Interviewer: The target is an ester cyclase from Halobacteria, or possibly one domain of it, and the binder is a nanobody, numbered sequentially along its chain.

Target sequence: MATEFEVTNKEVTQRIWDLIEDNDLDGLDEVLAEDVALRLPGQPEIRGIDGYKEYIRTYREAFPDTEIEVHDMFSDDDVVVTHFTWRATHEGEIEGIEATGNVVESPGMTLNRFENGKAVEDFNYWDNLDFFQQLGVMEPPTD

Starting nanobody: DVQLVESGGGLVQPGGSLRLSCAASESIESIKIMAWYRQGPGEQRELVAVIQENDGGDYADSVKGRFTISRDNAKNMVYLLMSNLRPEDTAVYYCNRIAPNPWGQGTQVTVSS

The predicted pose of the binder on its target:
């Protein structure tokens, strides 16, 4: 008789957050579908795990001290919703913005949808203007 | 550095509309994020709208539903369509990239009863 433990969607969701915080892109292969859809405020949807990893790589290079605090996590059927706060120091170029050295603290919400134990959707919601404001767009040099 | 020239400002009554334009001195196709800022009398310059790729924008709460940012990379232009204008929208409006870059002269918008 073989009984398999089923990893819950909440557990997989927490692992996604941990992998991102650890900057472990290879580990994402076990928790994301190949055709995962990533939605971010103010940007076109990114399709596929390679694009997902490139997004994470780019942000972790610009924010090497990224910390993710999960406050709440709720699941129903094939969906998990996470309430989190992302904190990091802006230490590299991101979105054409040179490092400012500012600390950014952004609360947000993420909806993950699952199929066969892997996330097929990763839909993100945060105050994008506040994020850019916190990056501290610098006054240009007055030459 | 990208030189930016704002235009389209003026005097308008409350509830009116204006379309601001921003002409860039060189291609903006590679500039991922363009923005509009404003500076009211005695105030600090504040960010009011951003546009990344041409997929819509993000807005300050004070202007959501009334302002629309857009960009035309082929023409090196950024626009701000302002509708249902209020006296508190009175400011000098500037466009710029989200990165260190010289400011233009701005364009004055005055909403006066």
């Amino acid at each position: 008789m073989a009984t398999e433990f089923e990893v819950t969607n909440k557990e997989v969701t927490q692992r996604i957050w941990d992998l991102i915080e650890d900057n472990d892109l290879d580990g994402l292969d076990e928790v994301l579908a190949e055709d995962v859809a990533l939605r971010l405020p103010g940007q076109p949807e990114i399709r596929g795990i390679d694009g997902y990893k490139e997004y994470i790589r780019t942000y972790r290079e610009a924010f090497p001290d990224t910390e993710i605090e999960v406050h709440d996590m709720f699941s129903d059927d094939d969906v998990v919703v996470t309430h989190f706060t992302w904190r990091a120091t802006h230490e590299g170029e991101i979105e054409g913005i040179e490092a400012t050295g500012n600390v950014v603290e952004s609360p947000g919400m993420t909806l993950n949808r699952f199929e066969n134990g892997k996330a097929v959707e990763d839909f993100n919601y945060w105050d994008n203007l506040d994020f850019f404001q916190q990056l501290g767009v610098m006054e240009p040099p007055t030459d | 550095d990208v030189q930016l020239v704002e235009s389209g400002g003026g005097l308008v009554q409350p509830g009116g509309s204006l379309r601001l334009s921003c002409a860039a001195s060189e291609s903006i196709e590679s500039i991922k994020i363009m923005a509009w800022y404003r500076q009211g009398p005695g105030e600090q310059r504040e960010l009011v709208a951003v546009i990344q790729e041409n997929d819509g924008g993000d807005y300050a709460d004070s202007v959501k539903g009334r302002f629309t940012i857009s960009r035309d990379n082929a023409k090196n232009m950024v626009y701000l369509l302002m509708s249902n204008l209020r006296p508190e929208d009175t400011a000098v409006y500037y466009c710029n990239r989200i990165a260190p870059n010289p400011w233009g002269q701005g364009t004055q918008v005055t909403v006066s009863s």

Where do they meet?

Designer: Around a target helix bearing Asn128, Leu129, Phe132 and Gln133, and its neighbouring loops. The binder's Ile33, Leu47, Val50, Gln52 and Asp58 lie against that helix. Its Ile98 touches target Ile97, while its Lys32 and Arg45 form salt bridges with target Glu95 and Glu139. All structures and binding outcomes here are computed, not measured. Each mutant is compared with the template, the best design so far.

Interviewer: In the binder's CDR1, Ile33 rests against target Glu95 and Phe132. True or false: Ile33→Asp strengthens predicted binding.

Designer: False; predicted binding gets much weaker, and no reliable pose emerges. Aspartate probably suits neither neighbour, putting a negative charge beside both an acid and a nonpolar ring.

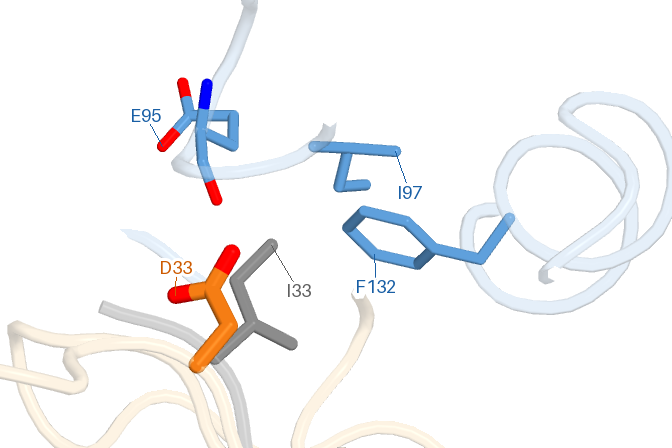
Ile33→Asp near target Glu95, Ile97 and Phe132, with the old side chain gray, the new one orange and target residues blue. The close-ups each come from a single predicted structure, whose polar contacts are dashed; the text counts only contacts that most of the models share.

Interviewer: Asp58, in CDR2, touches target Asn128 and hydrogen-bonds to it. Should Asp58→Thr be considered a gain-of-binding variant?

Designer: No, it is predicted to lose a great deal of binding, and its placement is uncertain. Threonine is uncharged and branches near the backbone, so it may be unable to meet Asn128 as the carboxylate does.

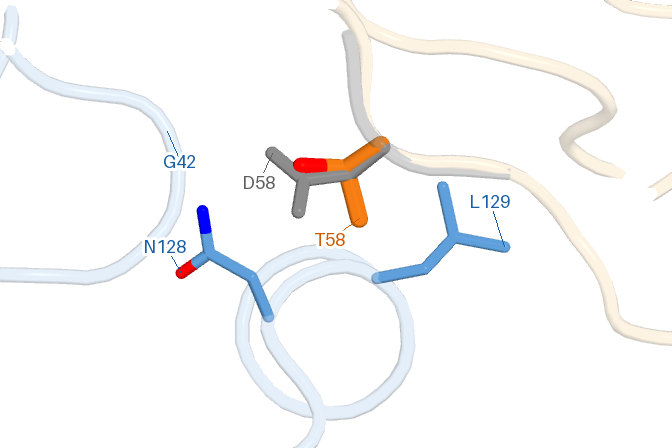
Asp58→Thr beside target Gly42, Asn128 and Leu129.

Interviewer: Nearby, the binder's Asp55 has no lasting contact with the target. How does Asp55→Gly alter recognition?

Designer: Predicted recognition is essentially unchanged, so the template stays. Glycine makes no lasting contact either, though framework Tyr37 now touches target Met138. The aspartate seems dispensable.

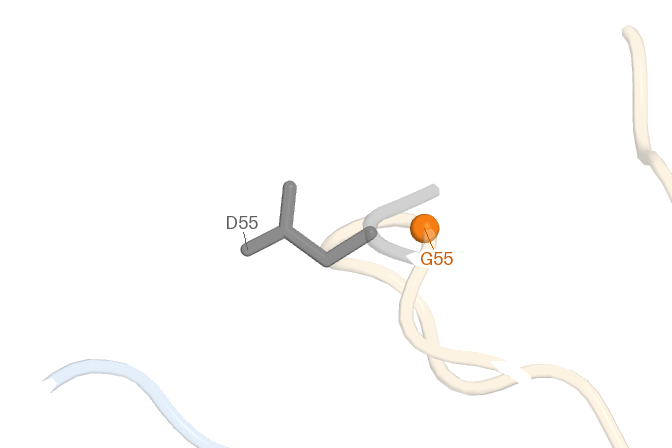
Asp55→Gly, with no target residue close enough to draw.

Interviewer: Also in CDR2, Gln52 lies against target Phe132, and Gly56 has no regular partner. Does Gln52→Met + Gly56→Thr help or hurt?

Designer: It helps greatly in the prediction and becomes the template. The pose shifts: Met52 spans target Gly42, Asn128 and Phe132, while Thr56 grazes Gly42. The backbones of binder residues 53 and 54 now hydrogen-bond to the Gly42 backbone, although Lys32 and Asp58 lose some packing. Flexible, nonpolar methionine plausibly fits between loop and helix, but the two mutations share the credit.

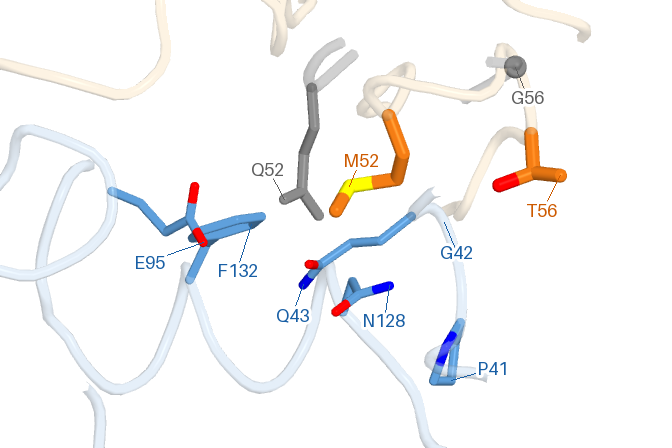
Gln52→Met + Gly56→Thr among target residues including Gly42, Asn128 and Phe132.

Interviewer: In CDR3, Ala99 touches target Gly96. Is the Ala99→Pro variant a stronger binder?

Designer: Yes, it is predicted to be stronger, and it is carried forward. Pro99 covers both Gly96 and Ile97. The binder's Pro100 reaches target Val137, whose backbone accepts a hydrogen bond from binder Tyr37, while Leu47 and Val50 give up some contacts. Proline probably adds nonpolar surface and stiffens CDR3 in a useful shape.

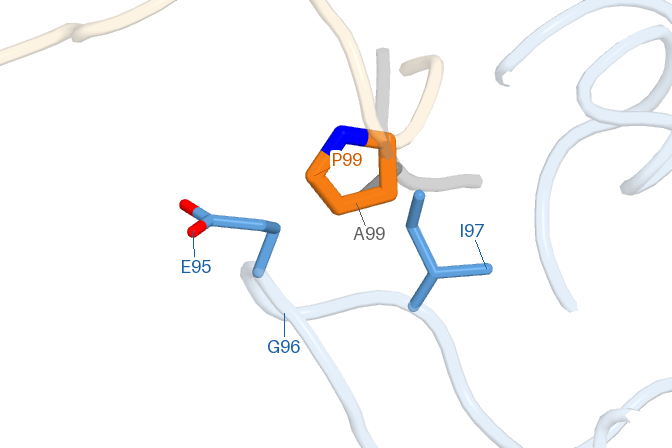
Ala99→Pro beside target Glu95, Gly96 and Ile97.

Interviewer: The binder's Glu53 sits against target Pro44 and makes a backbone hydrogen bond with Gly42. True or false: Glu53→Arg improves predicted binding.

Designer: False; computed binding falls sharply, with no dependable pose. Arginine could in principle make the same backbone bond, so its length or opposite charge may disturb the fit against this loop.

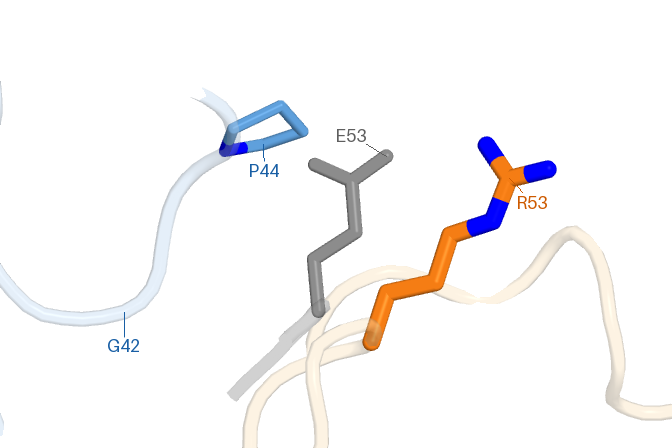
Glu53→Arg next to target Gly42 and Pro44.

Interviewer: Ile33 now contacts target Phe132, and Glu53 holds Gly42 and Pro44. Should Ile33→Thr + Glu53→Arg count as a gain of binding?

Designer: No, the predicted loss is large. Thr33 only brushes Phe132, and Arg53 only brushes Gly42 and Pro44. Both backbone bonds to Gly42 disappear, and Met52 leaves Phe132, although Lys32 gains a salt bridge to Glu95. Arg53 is damaging alone, so threonine's share is unclear.

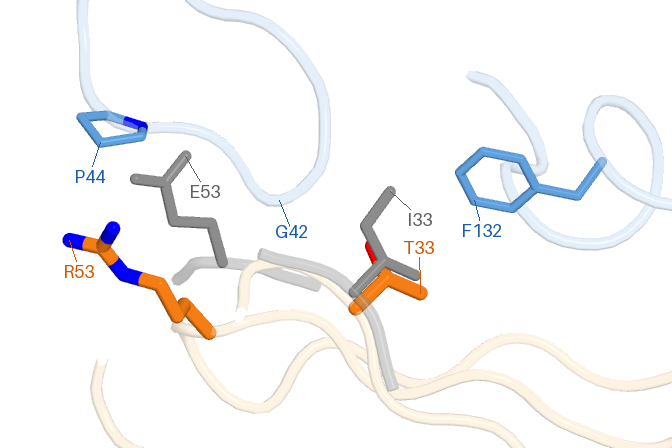
Ile33→Thr + Glu53→Arg with target Gly42, Pro44 and Phe132.

Interviewer: Met52 nestles among target Gly42, Asn128 and Phe132. How does Met52→Glu change recognition?

Designer: Predicted recognition worsens greatly, and the binder finds no convincing position. Neutral glutamine and methionine both allow a pose, so the likely problem is burying a charge against Phe132.

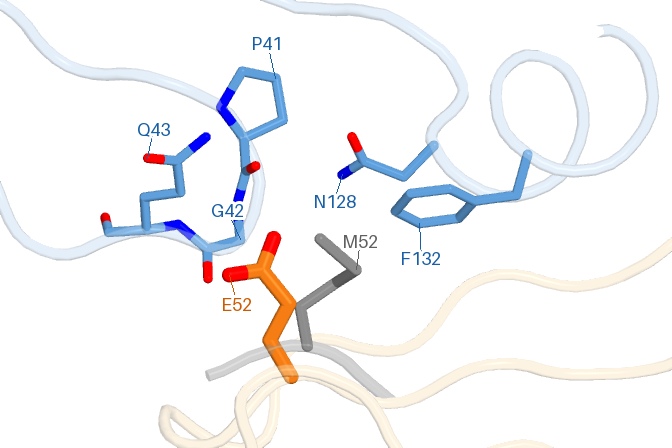
Met52→Glu among target residues including Gly42, Asn128 and Phe132.

Interviewer: The binder's Lys32 just grazes target Glu95, while Asn54 touches Gly42 and bonds to its backbone. Does Lys32→Gly + Asn54→Phe help or hurt?

Designer: It hurts, according to the prediction. Gly32 has no stable contact. Phe54 keeps the backbone bond and lies on target Gln43 and Pro44, but Glu53 loses its bond to Gly42, and Asp58 its bond to Asn128. Those losses may outweigh gains such as an Arg45 salt bridge to target Glu139, though neither mutation can be singled out.

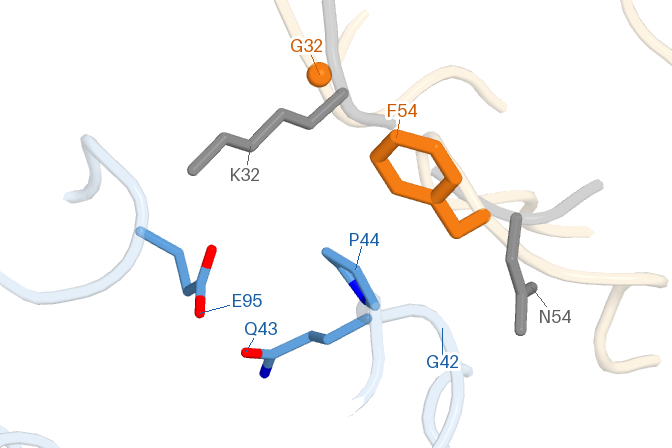
Lys32→Gly + Asn54→Phe near target Gly42, Gln43, Pro44 and Glu95.

Interviewer: Glu53 and Asn54 both bond to the backbone of target Gly42. Is Glu53→Arg + Asn54→Phe a stronger binder?

Designer: No, it is predicted to be weaker. Phe54 keeps its bond and touches Gly42 and Gln43, and Lys32 gains contacts with Gln43 and Glu95. But Arg53 loses its bond and its contact with Pro44, and Pro100 leaves Val137. Arginine is the likelier cause, given its effect alone.

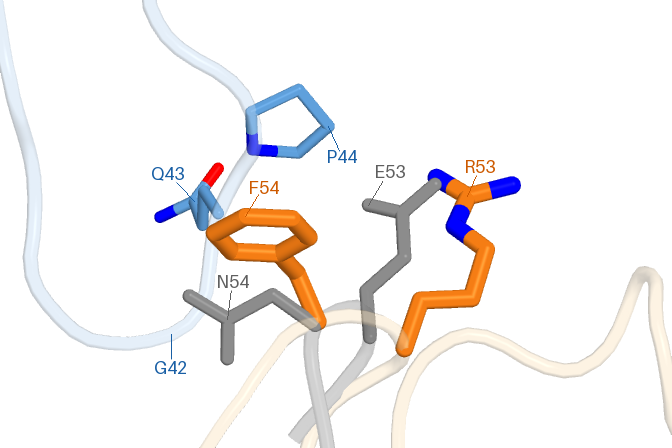
Glu53→Arg + Asn54→Phe along target Gly42, Gln43 and Pro44.

Interviewer: Lys32 lightly touches target Glu95, and Tyr59, in CDR2, skims target Asp127 and Leu129. True or false: Lys32→Gln + Tyr59→Ala tightens modelled binding.

Designer: False; modelled binding is far weaker, with no trustworthy pose. Such faint contacts don't explain the drop. Lysine's charge may matter, or tyrosine may support the binder's own structure.

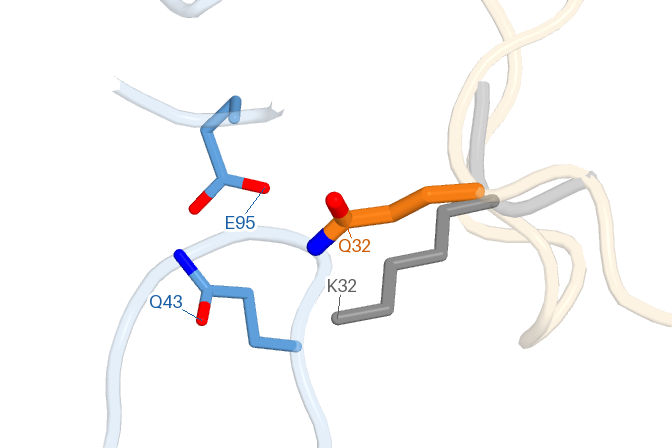
The Lys32→Gln mutation beside target Gln43 and Glu95.

Interviewer: Asn54 meets target Gly42 through packing and a backbone bond, and Asp55 still has no partner. Should Asn54→Phe + Asp55→Gly be considered a gain-of-binding variant?

Designer: Yes, it gains predicted binding and becomes the template. Phe54 keeps the bond and rests on Gln43 and Pro44, while Gly55 stays out of contact. Lys32 now hydrogen-bonds to Gln43 and leans on Glu95, though Asp58 loses one hydrogen bond to Asn128. An aromatic ring suits a proline surface, and glycine may ease the turn. Unlike the earlier Phe54 mutants, this one retains both Lys32 and Glu53, which may let the ring pay off.

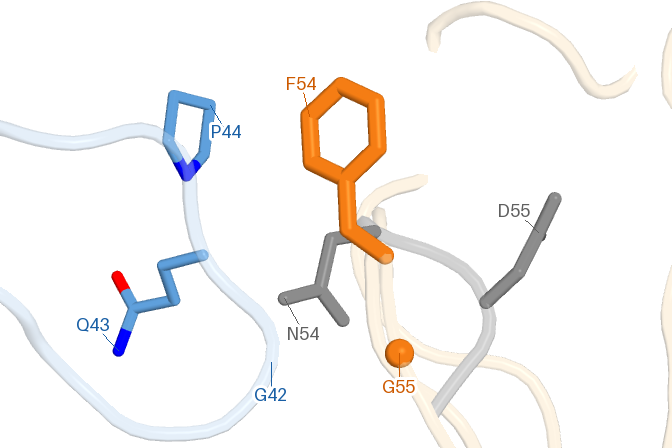
Asn54→Phe + Asp55→Gly by target Gly42, Gln43 and Pro44.

Interviewer: Ile33 touches target Phe132, and Pro99 covers target Gly96 and Ile97. How does Ile33→Thr + Pro99→Ala affect recognition?

Designer: Recognition is predicted to get much worse. Thr33 still meets Phe132, but Ala99 reaches only Gly96. Farther away, Arg45 leaves target Met138, and Asp58 loses its contact with Asp127 and its bond to the Asn128 backbone. This fits proline's earlier benefit, although threonine may contribute.

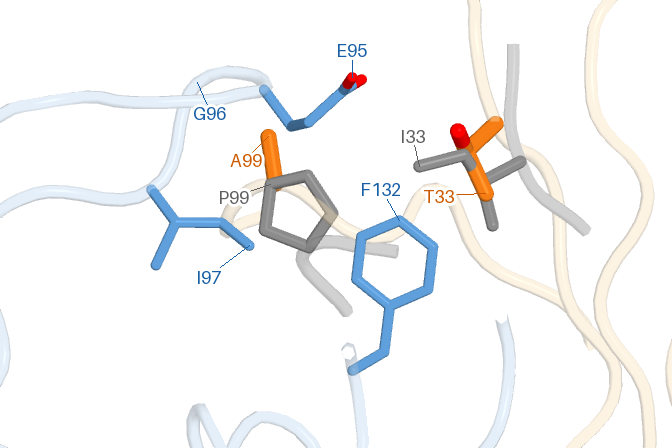
Ile33→Thr + Pro99→Ala with target Glu95, Gly96, Ile97 and Phe132.

Interviewer: Glu53 holds the target's Gly42 and Pro44, and Pro99 its Gly96 and Ile97. Does Glu53→Arg + Pro99→Ala help or hurt?

Designer: It hurts badly in the prediction, leaving no credible pose. Each mutation installs a residue that fared worse in a single comparison, and together they probably loosen the hold on two separate target loops.

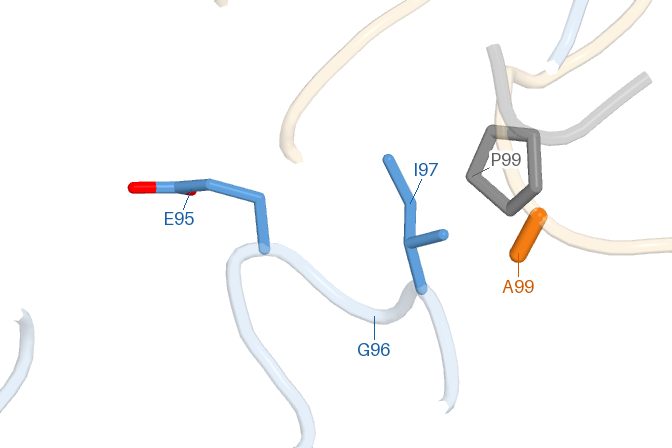
The Pro99→Ala mutation near target Glu95, Gly96 and Ile97.

Interviewer: Lys32 now has a hydrogen bond to target Gln43 and a salt bridge to Glu95, while Glu53 sits at Gly42 and Pro44. Does Lys32→Gly + Glu53→Arg make a stronger binder?

Designer: No, a far weaker one is predicted. Neither new residue keeps a consistent contact, and Phe54 loses both its bond to Gly42 and its packing on Gln43. The grip on that target loop appears to unravel.

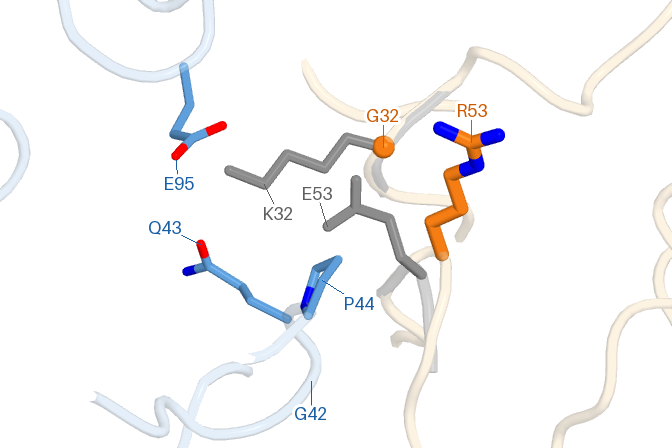
Lys32→Gly + Glu53→Arg near target Gly42, Gln43, Pro44 and Glu95.

Interviewer: In this template, Ile33 still meets target Phe132, and Glu53 still meets Gly42 and Pro44. True or false: Ile33→Thr + Glu53→Arg strengthens predicted binding here.

Designer: False; predicted binding weakens, though less severely than with this pair on the earlier template. Thr33 stays on Phe132, but Arg53 merely grazes Gly42. The binder's Arg45 and Ile98 also lose target Met138 and Ile97, respectively. Phe54 and Gly55 may cushion the damage.

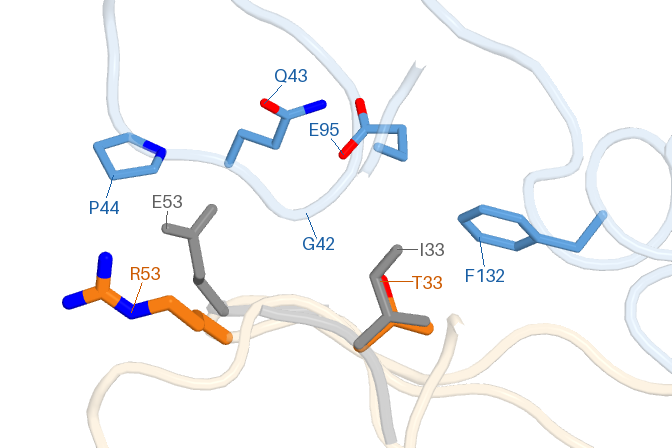
Ile33→Thr + Glu53→Arg among target residues including Gly42, Pro44 and Phe132.

Interviewer: Which design comes out best overall?

Designer: The one carrying Gln52→Met + Asn54→Phe + Asp55→Gly + Gly56→Thr + Ala99→Pro. It is predicted to bind far better than the starting nanobody, with a confidently modelled interface.

Its sequence is: DVQLVESGGGLVQPGGSLRLSCAASESIESIKIMAWYRQGPGEQRELVAVIMEFGTGDYADSVKGRFTISRDNAKNMVYLLMSNLRPEDTAVYYCNRIPPNPWGQGTQVTVSS

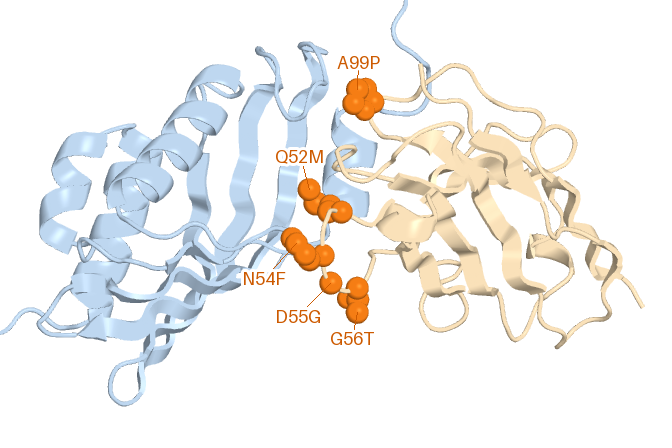
The whole final complex, with the target pale blue, the binder pale orange and side chains that differ from the start as orange spheres.

Interviewer: What does this target want from a binder?

Designer: The predictions favor nonpolar cover for target Phe132, supplied by the binder's Ile33, Met52 and Ile98, with Leu47 and Val50 against target Leu129. Along the target's Gly42 to Pro44 loop, they favor backbone hydrogen bonds from binder positions 53 and 54, with glutamate at 53 and, alongside Gly55, an aromatic ring at 54. Lysine at 32 links that loop to target Glu95. Aspartate at 58 is preferred to threonine beside Asn128, despite the like charge of target Asp127. Proline at 99 suits target Gly96 and Ile97, while the binder's Tyr37, Arg45, Pro100 and Trp103 line the target stretch from Val137 to Pro140.

They argue against acids at binder positions 33 and 52, arginine at 53 and a return to alanine at 99. Threonine at 33, replacing Lys32 and trimming Tyr59 also look unfavorable, though those mutations appear only in combination.